Side-chain replacements in a nanobody against HisH

The target was bacterial HisH, the glutaminase subunit of imidazole glycerol phosphate synthase. Its site consisted mostly of strands and loops, with nonpolar side chains lying among charged ones.

Target sequence: MIALIDYGSGNLRSVQRALMKVGADVRVVSKPEELKDARAVVLPGVGAFDDCVNALNKQHMLAASKEFMKTGRPFLGICVGYQALFEKSEEFNSCAAGLGIFKGKVVRFAEKPGLKIPQIGWNQIEVAKQDCPLFKGIASGSYVYFVHSFFPQPMDTSIVATRTDYGQPFASSVWKDNVYATQFHPEKSQKIGLQLLKNFVKLAAN

Starting nanobody (VHH, 113 residues): QVQLQESGGGLVQAGGSLRLSCAASGNTFSTYVMGWYRQAPGKEREFVAAIDDDGDTAYADSVKGRFTISRDNAKNTVYLQMNSLKPEDTAVYYCASLLGGYWGQGTQVTVSS

Here is the predicted structure of the unmutated complex.
Amino acid sequence: MIALIDYGSGNLRSVQRALMKVGADVRVVSKPEELKDARAVVLPGVGAFDDCVNALNKQHMLAASKEFMKTGRPFLGICVGYQALFEKSEEFNSCAAGLGIFKGKVVRFAEKPGLKIPQIGWNQIEVAKQDCPLFKGIASGSYVYFVHSFFPQPMDTSIVATRTDYGQPFASSVWKDNVYATQFHPEKSQKIGLQLLKNFVKLAAN
Amino acid sequence: QVQLQESGGGLVQAGGSLRLSCAASGNTFSTYVMGWYRQAPGKEREFVAAIDDDGDTAYADSVKGRFTISRDNAKNTVYLQMNSLKPEDTAVYYCASLLGGYWGQGTQVTVSS
């Protein structure tokens, strides 16, 4: 069973449907005790960093997610769920502390002539970690779907699984041990996104 | 394009100090996280320290309190002050930028017991 955390995110149903399509036994969960027997956890998210972190904290799911990661079982953060793994955000008036699993902060794209912020649409990923299980069968240069103005800036570049260029390079996904996260939306990335989710589901079966 | 050049490595006795420098050229570096990594023989490259454009720092637990990273944006240079060195700190030290897309050649640090 894969636990899909429900804190009220707008992409919950899309992530649920994509996981089911690749063969996952998905349970939508909102309480810490529901993570105990999960084979893997998915943290979805769209919108503001503080909204995600505060909602998870109110449900006691922030601490529970951190304890789940200690089990060595697979964890996947998507978009704001990726951002929530970092220490803090530069979003205006942001004051919530993220999980801090990864060192660094969430920053905004720099203003540049001709660059539309937020990034909305398809962009390429460059695979930086050839051994990352999520990218098995996914070539460097593959297109995935992005919708964001902010992205994590890891202090430790060894966790970077993919890089993407949008006016500047940024870490479009990360991987360390059992923890995975993407800024892009695999649930909206058609064939490539479904392959990534299938690879994640396969990790949960082990 | 970014080019990174490390310097300041060498042989030092345990308890001693070294200061590593990483000179950066090419594109502007004041907007990027700069980091130090090290690789001992037969081991994977590991994170040592990083500094972002605001001067915020992060350190590996094994070097906290002994190593200090700093940057001089006017000189496009990043420094690693390494104090209270231990034989376990023996490694090739690398400077990195742009999410690991650019690395220096490395500088050898050897700490004798």

Numbering is sequential along each chain and follows no antibody scheme. All structures and binding effects were model predictions, and experiments might show something different.

In the starting complex, binder V33 in CDR1 and A50, D52 and A58 in CDR2 gathered around target M155. Binder D52 and D54 formed salt bridges with target K105, and D56 formed one with target K88. From the framework, Y37 hydrogen-bonded to target T157 and F47 rested against target D156. In CDR3, L98 met target P169, while L99 lay across target R163, P169, F170 and A171. Each variant was made from the best design so far, called the parent sequence, and all replacements were in the binder.

1. D54V/G100P, when placed in the starting sequence, shifted predicted binding unfavorably. Binder D54 had paired with target K105 while sitting near the like charge of E90, and G100 in CDR3 had only grazed target T157 and R163. The variant could not be placed reliably, so its contacts were unknown. Losing the salt bridge or stiffening the loop with proline could each have been responsible. Neither replacement was kept.

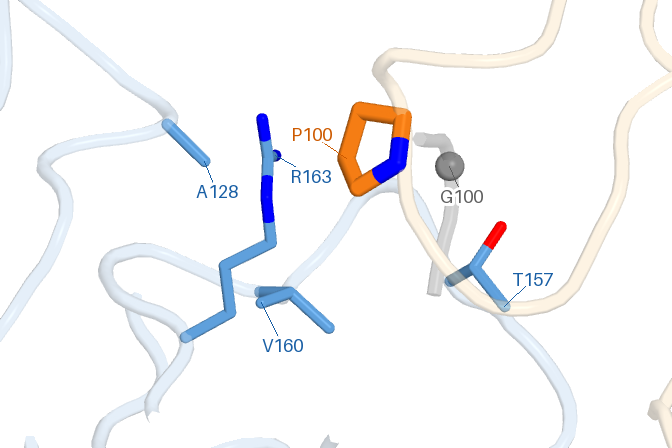
G100P beside target T157, V160 and R163, with the old residue in gray, the new one in orange and the target's residues in blue. Throughout, dashed lines are the polar contacts of just the one model drawn; some don't hold up in repeat predictions, and the text doesn't count them.

2. Edited by A50V/D52I, the binder was predicted to bind far less strongly. Both original CDR2 residues had touched target M155, and D52 had also paired with target K105. No dependable pose emerged. Although valine and isoleucine are chemically compatible with methionine, two branched side chains may have crowded it while also removing a charge pair. The parent sequence was retained.

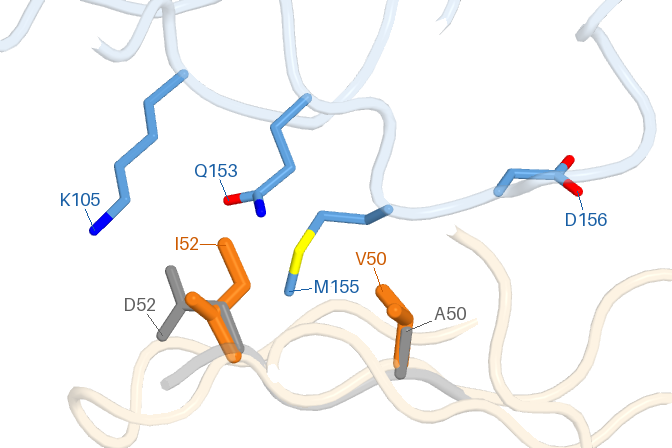
A50V/D52I laid onto the earlier design's pose, with target K105, Q153, M155 and D156.

3. With A50S/D56R, the modelled association seemed to deteriorate. Binder S50 kept alanine's contact with target M155 and added a hydrogen bond to its backbone. R56, also in CDR2, exchanged the salt bridge to target K88 for one to E87, leaving its positive charge close to K88. That repulsion, or the cost of taking a hydroxyl out of water, may have outweighed the new bonds. The variant was dropped.

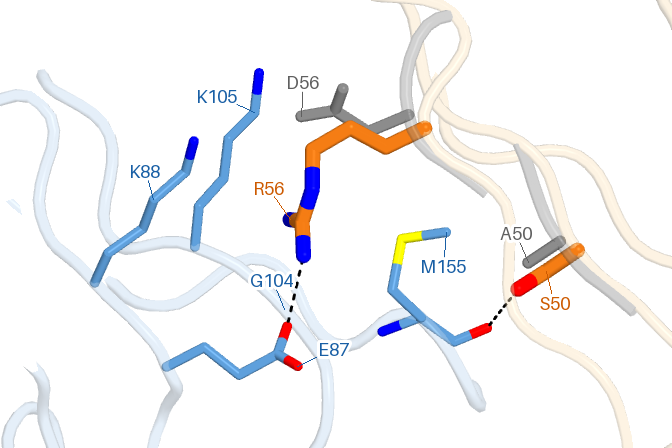
A50S/D56R with target E87, K88, K105 and M155.

4. Judged against the parent sequence, the L99T variant's predicted hold was far looser. Leucine at this CDR3 position had covered target R163, P169, F170 and A171, and its backbone had hydrogen-bonded to R163. The threonine variant gave no trustworthy structure and was discarded. A polar side chain that branches next to the backbone plausibly suited this largely nonpolar patch poorly.

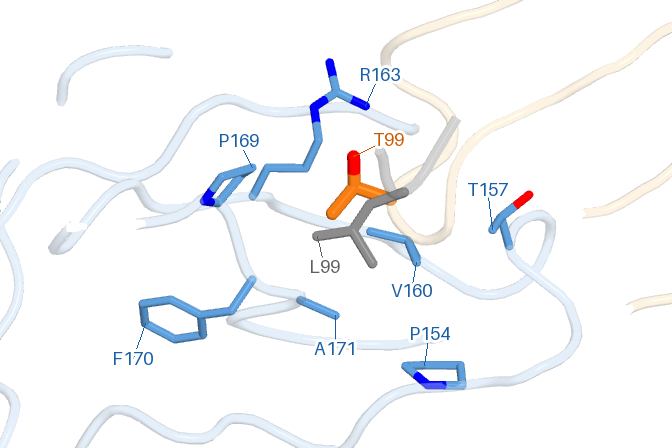
L99T with target V160, R163, P169, F170 and A171.

5. Placing G101L in the parent sequence shifted computed binding favorably. Glycine in CDR3 had scarcely reached target R163, whereas leucine lay against it. Arginine has a stretch of hydrocarbon beneath its charged tip, so it can offer a surface to a nonpolar neighbor, and the added contact probably explained the gain. G101L was carried forward.

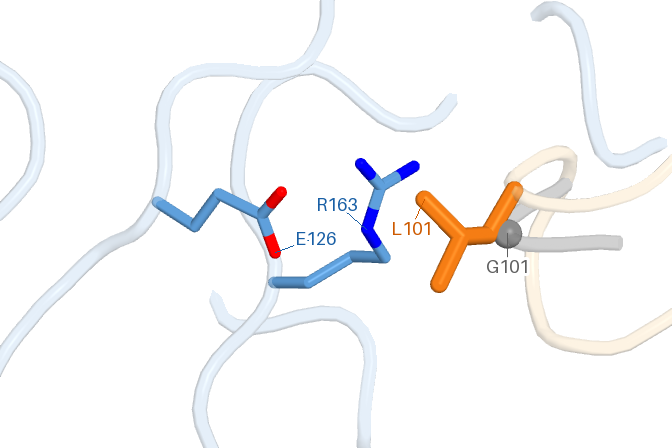
G101L with target E126 and R163.

6. After Y32F/L101V, the binder was expected to bind about as strongly as before. F32 in CDR1 touched target P169 as tyrosine had, and V101 preserved the contact with target R163. Around target T157, binder Y37 traded a hydrogen bond for a packing contact, and the backbones of L99 and G100 gained hydrogen bonds. These small changes apparently balanced, and the parent sequence kept Y32 and L101.

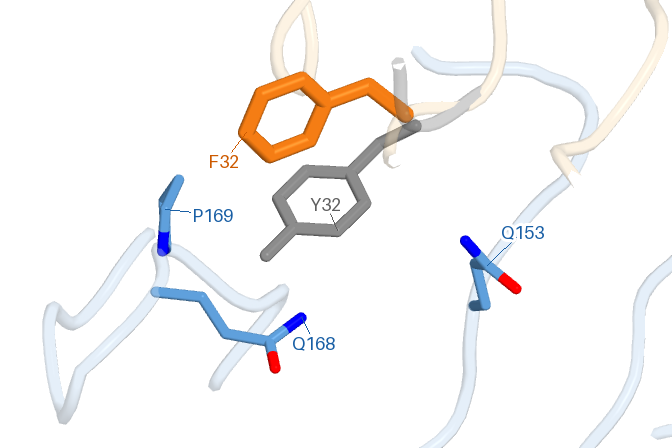
Y32F with target Q153, Q168 and P169.

7. With L99A, the predicted association seemed to hold steady. Alanine gave up leucine's contacts with target V160, P169, F170 and A171, but still touched R163 and kept the backbone hydrogen bond to it. Binder L101 now reached target P169, perhaps in compensation. The result suggested that threonine's difficulty in variant 4 lay in polarity or branching rather than reduced size. The parent sequence was unchanged.

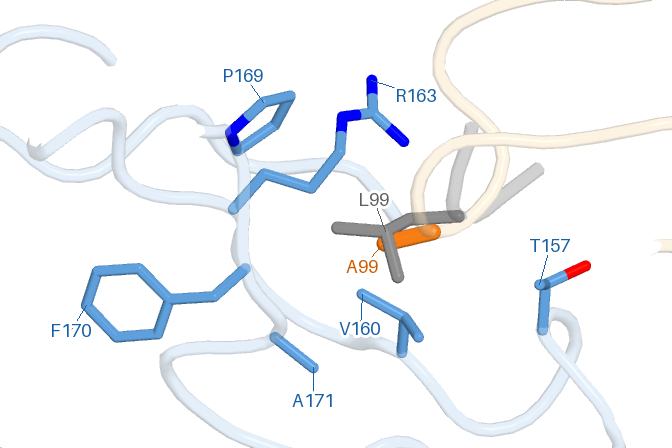
L99A with target V160, R163, P169, F170 and A171.

8. Compared with the parent sequence, D52E/G100L had a much looser computed hold. Binder D52 had sat against target M155 while pairing with K105, and G100 had lain just within reach of target T157 and R163. The variant's pose was too uncertain to interpret. Glutamate preserved the charge, so its extra length, or leucine's bulk in place of a flexible glycine, may have been at fault. Both were set aside.

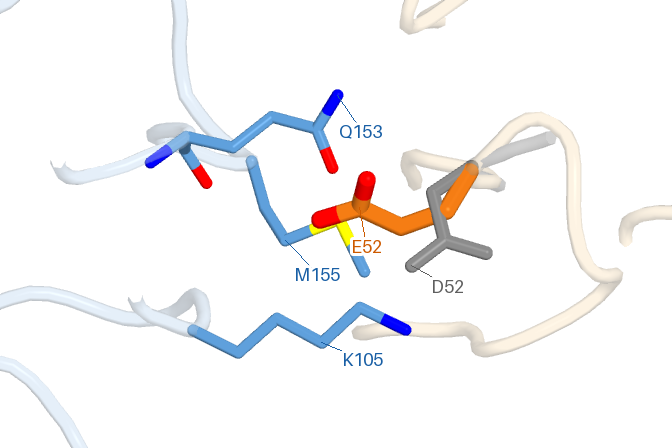
D52E laid onto the earlier design's pose, with target K105, Q153 and M155.

9. Introducing A50Y/L98Y shifted predicted binding sharply for the worse. Binder A50 had contacted target M155 and L98 had contacted target P169, but no reliable arrangement was found for the two tyrosines. The step from a methyl group to an aromatic ring at position 50 was the larger change and may have caused crowding, though the pair left the cause unresolved. The parent sequence stood.

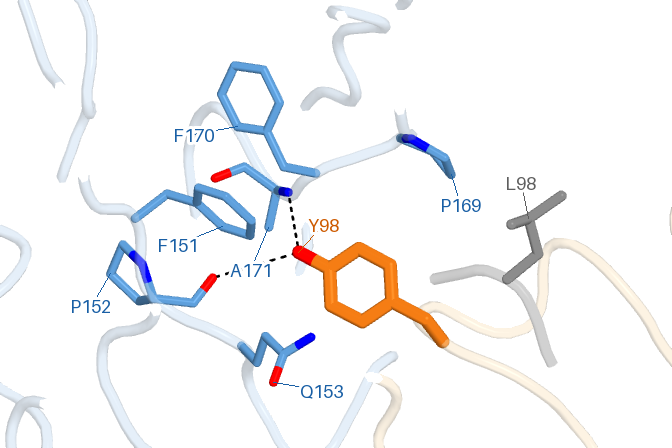
L98Y with target F151, Q153, P169 and F170.

10. Carrying D54H, the binder was predicted to bind roughly as strongly as its parent. Aspartate had been both attracted to target K105 and close to the like charge of E90. Histidine hydrogen-bonded to K105 without that conflict, so the lost salt bridge and the relieved repulsion may have cancelled. D54 was retained.

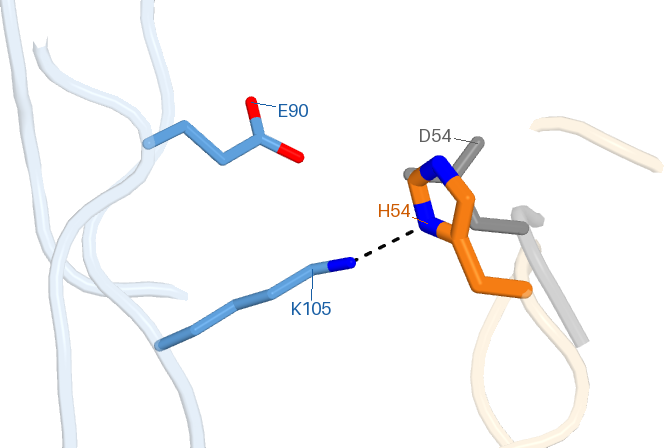
D54H with target E90 and K105.

11. With D52N/L99A, the modelled association seemed to improve. N52 stayed against target M155 but lost the salt bridge to K105. A99 again kept only leucine's contacts with target R163, while binder G100 gained a backbone hydrogen bond to R163 and L101 reached target P169. Because L99A alone had been neutral in the same parent, the gain pointed to D52N or to the combination. A neutral amide may have been easier to bury in this acidic loop, where binder D54 still paired with target K105. Both replacements were carried forward.

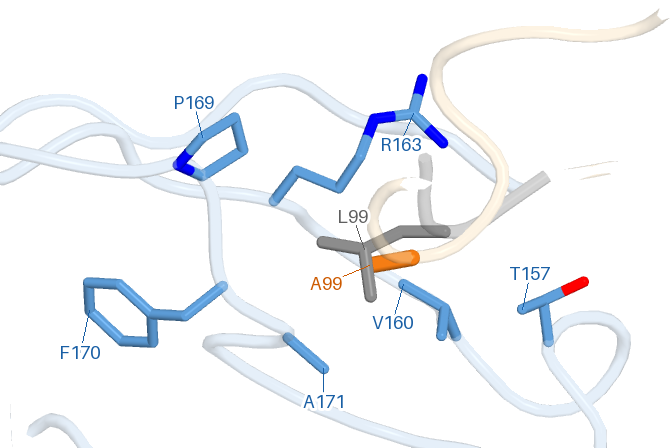
L99A with target T157, V160, R163 and P169.

12. Against the new parent sequence, the predicted hold of D54Y/A58P was far looser. Binder D54 had paired with target K105, and A58 had touched target K103 and M155. The variant settled into no credible pose. The charge at position 54 may have mattered more once position 52 was neutral, or proline, which lacks a backbone amide hydrogen, may have distorted the end of CDR2. Neither was kept.

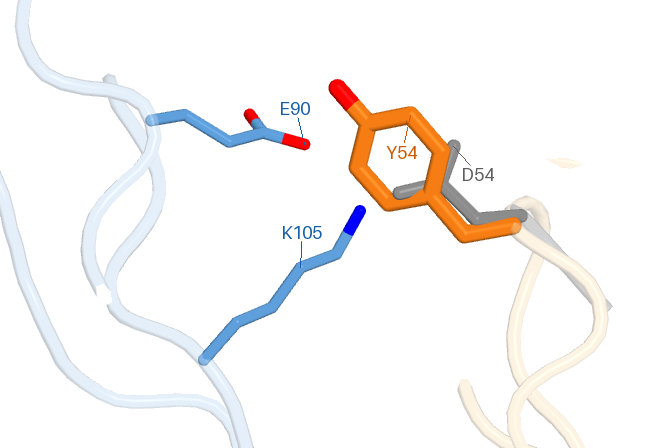
D54Y laid onto the earlier design's pose, with target E90 and K105.

13. L98F/L101R, when placed in the parent sequence, shifted computed binding favorably. L98 had by now only brushed target R163 and P169, whereas phenylalanine rested against P169. L101 had touched both of those residues. Arginine kept the P169 contact and formed salt bridges with target E126 and D165, despite lying near the positive R163. The two acidic partners plausibly outweighed that repulsion, and aromatic rings often sit well on proline, but neither replacement was tested alone. Both entered the parent sequence.

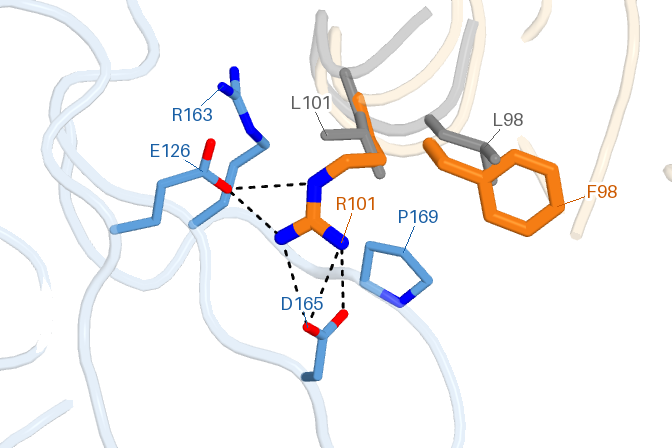
L98F/L101R with target E126, R163, D165 and P169.

14. Edited by A99L/G100A, the binder was expected to bind less strongly. In this parent, A99 already reached target V160, R163, F170 and A171, so leucine added only P169. A100 turned glycine's marginal contacts into packing with target T157 and a backbone hydrogen bond to R163. Binder Y32 gained contact with target P169, and Y37 gained hydrogen bonds to target D156 and S158. However, Y37 lost its packing with target T157, and binder T31 lost its backbone hydrogen bond to target Q153. The added bulk may have shifted how the nanobody sat, and the variant was dropped.

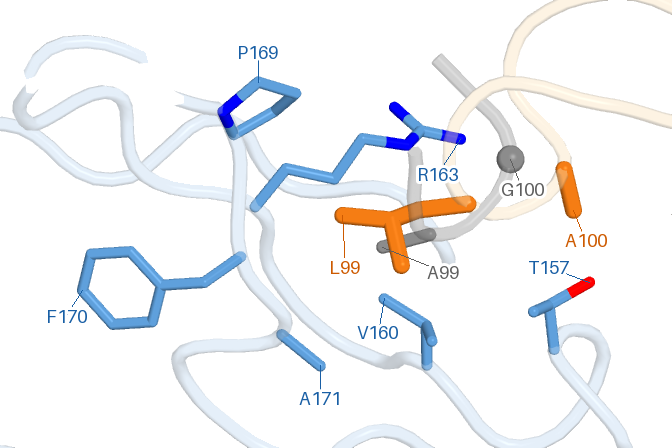
A99L/G100A with target T157, V160, R163, P169 and F170.

15. With F98Y/G100H, the predicted association seemed to deteriorate greatly. Y98 met target P169 as phenylalanine had. H100 lay against target T157 and S158 and hydrogen-bonded to the T157 backbone, where glycine had made little contact. Meanwhile, packing was lost between binder Y37 and target T157, and between binder R101 and target P169. Histidine may have displaced more useful contacts, although a cost from the tyrosine hydroxyl could not be excluded. The parent sequence was retained.

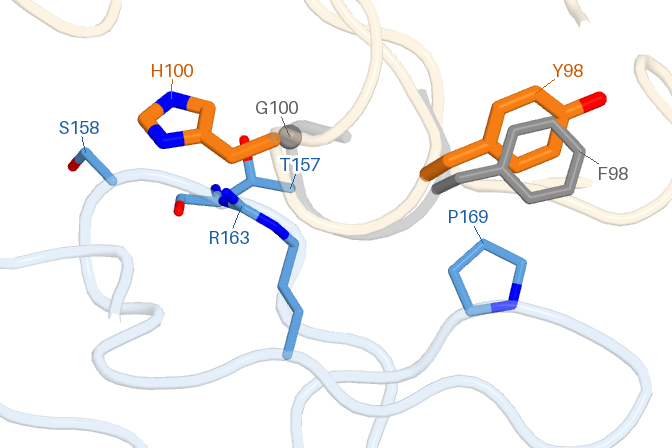
F98Y/G100H with target T157, S158, R163 and P169.

16. Judged against the parent sequence, A99L alone gave a looser computed hold. Leucine kept alanine's contacts and added target P169, which binder Y32 also reached. Binder R101 lost its contact with that proline, and Y37 lost its packing with target T157. Leucine and alanine had been comparable in variant 7, so the preference probably depended on the replacements made since, perhaps through competition with R101 for room. A99 was kept.

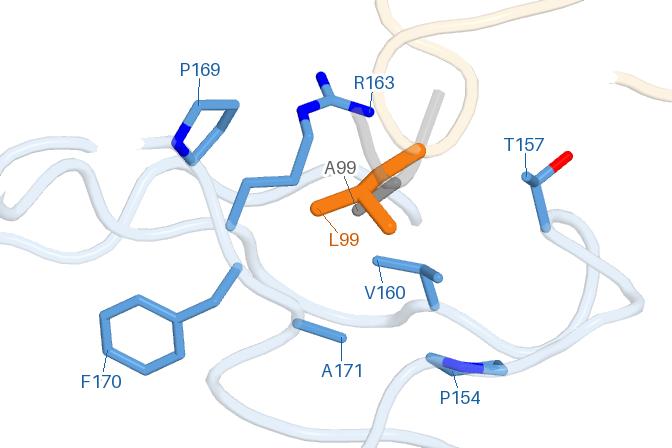
A99L with target T157, V160, R163, P169, F170 and A171.

The best design was variant 13, which carried D52N/L98F/L99A/G101R relative to the start. It was predicted to bind far better than the starting nanobody, and its interface was modelled with confidence.

Final sequence: QVQLQESGGGLVQAGGSLRLSCAASGNTFSTYVMGWYRQAPGKEREFVAAINDDGDTAYADSVKGRFTISRDNAKNTVYLQMNSLKPEDTAVYYCASFAGRYWGQGTQVTVSS

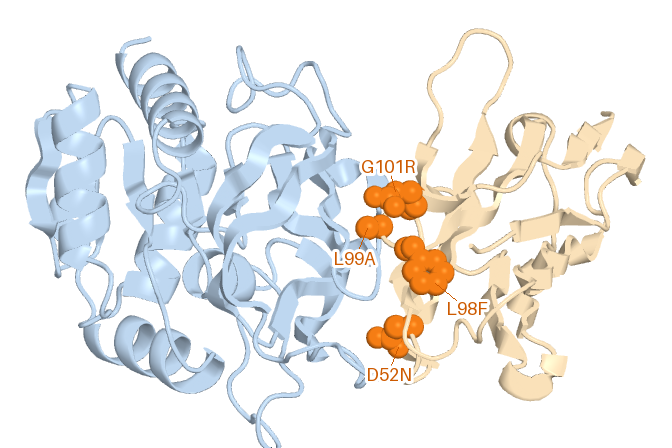
The whole final complex, with the target in pale blue, the binder in pale orange and the side chains that differ from the start as orange spheres.

For this target, the predictions favored a CDR3 with two small residues between two large ones. Phenylalanine at 98 met target P169, alanine at 99 fitted against target V160, F170 and A171 with its backbone bonded to R163, glycine remained at 100, and arginine at 101 reached target E126 and D165. Around target M155, the favored design had compact V33, A50 and A58 with a neutral N52. Binder D53 and D54 paired with target K105, and D56 with target K88. Framework aromatics Y37 and F47, which were never varied, met target T157 and D156.

The predictions argued against threonine at binder position 99, and against leucine there once the other favored replacements were present. Every variant that enlarged A50 or G100, introduced proline or reversed the charge of D56 also fared worse, though each had a second replacement that could have shared the blame. Extra contacts were not enough to improve predicted binding, particularly when neighboring residues lost their own.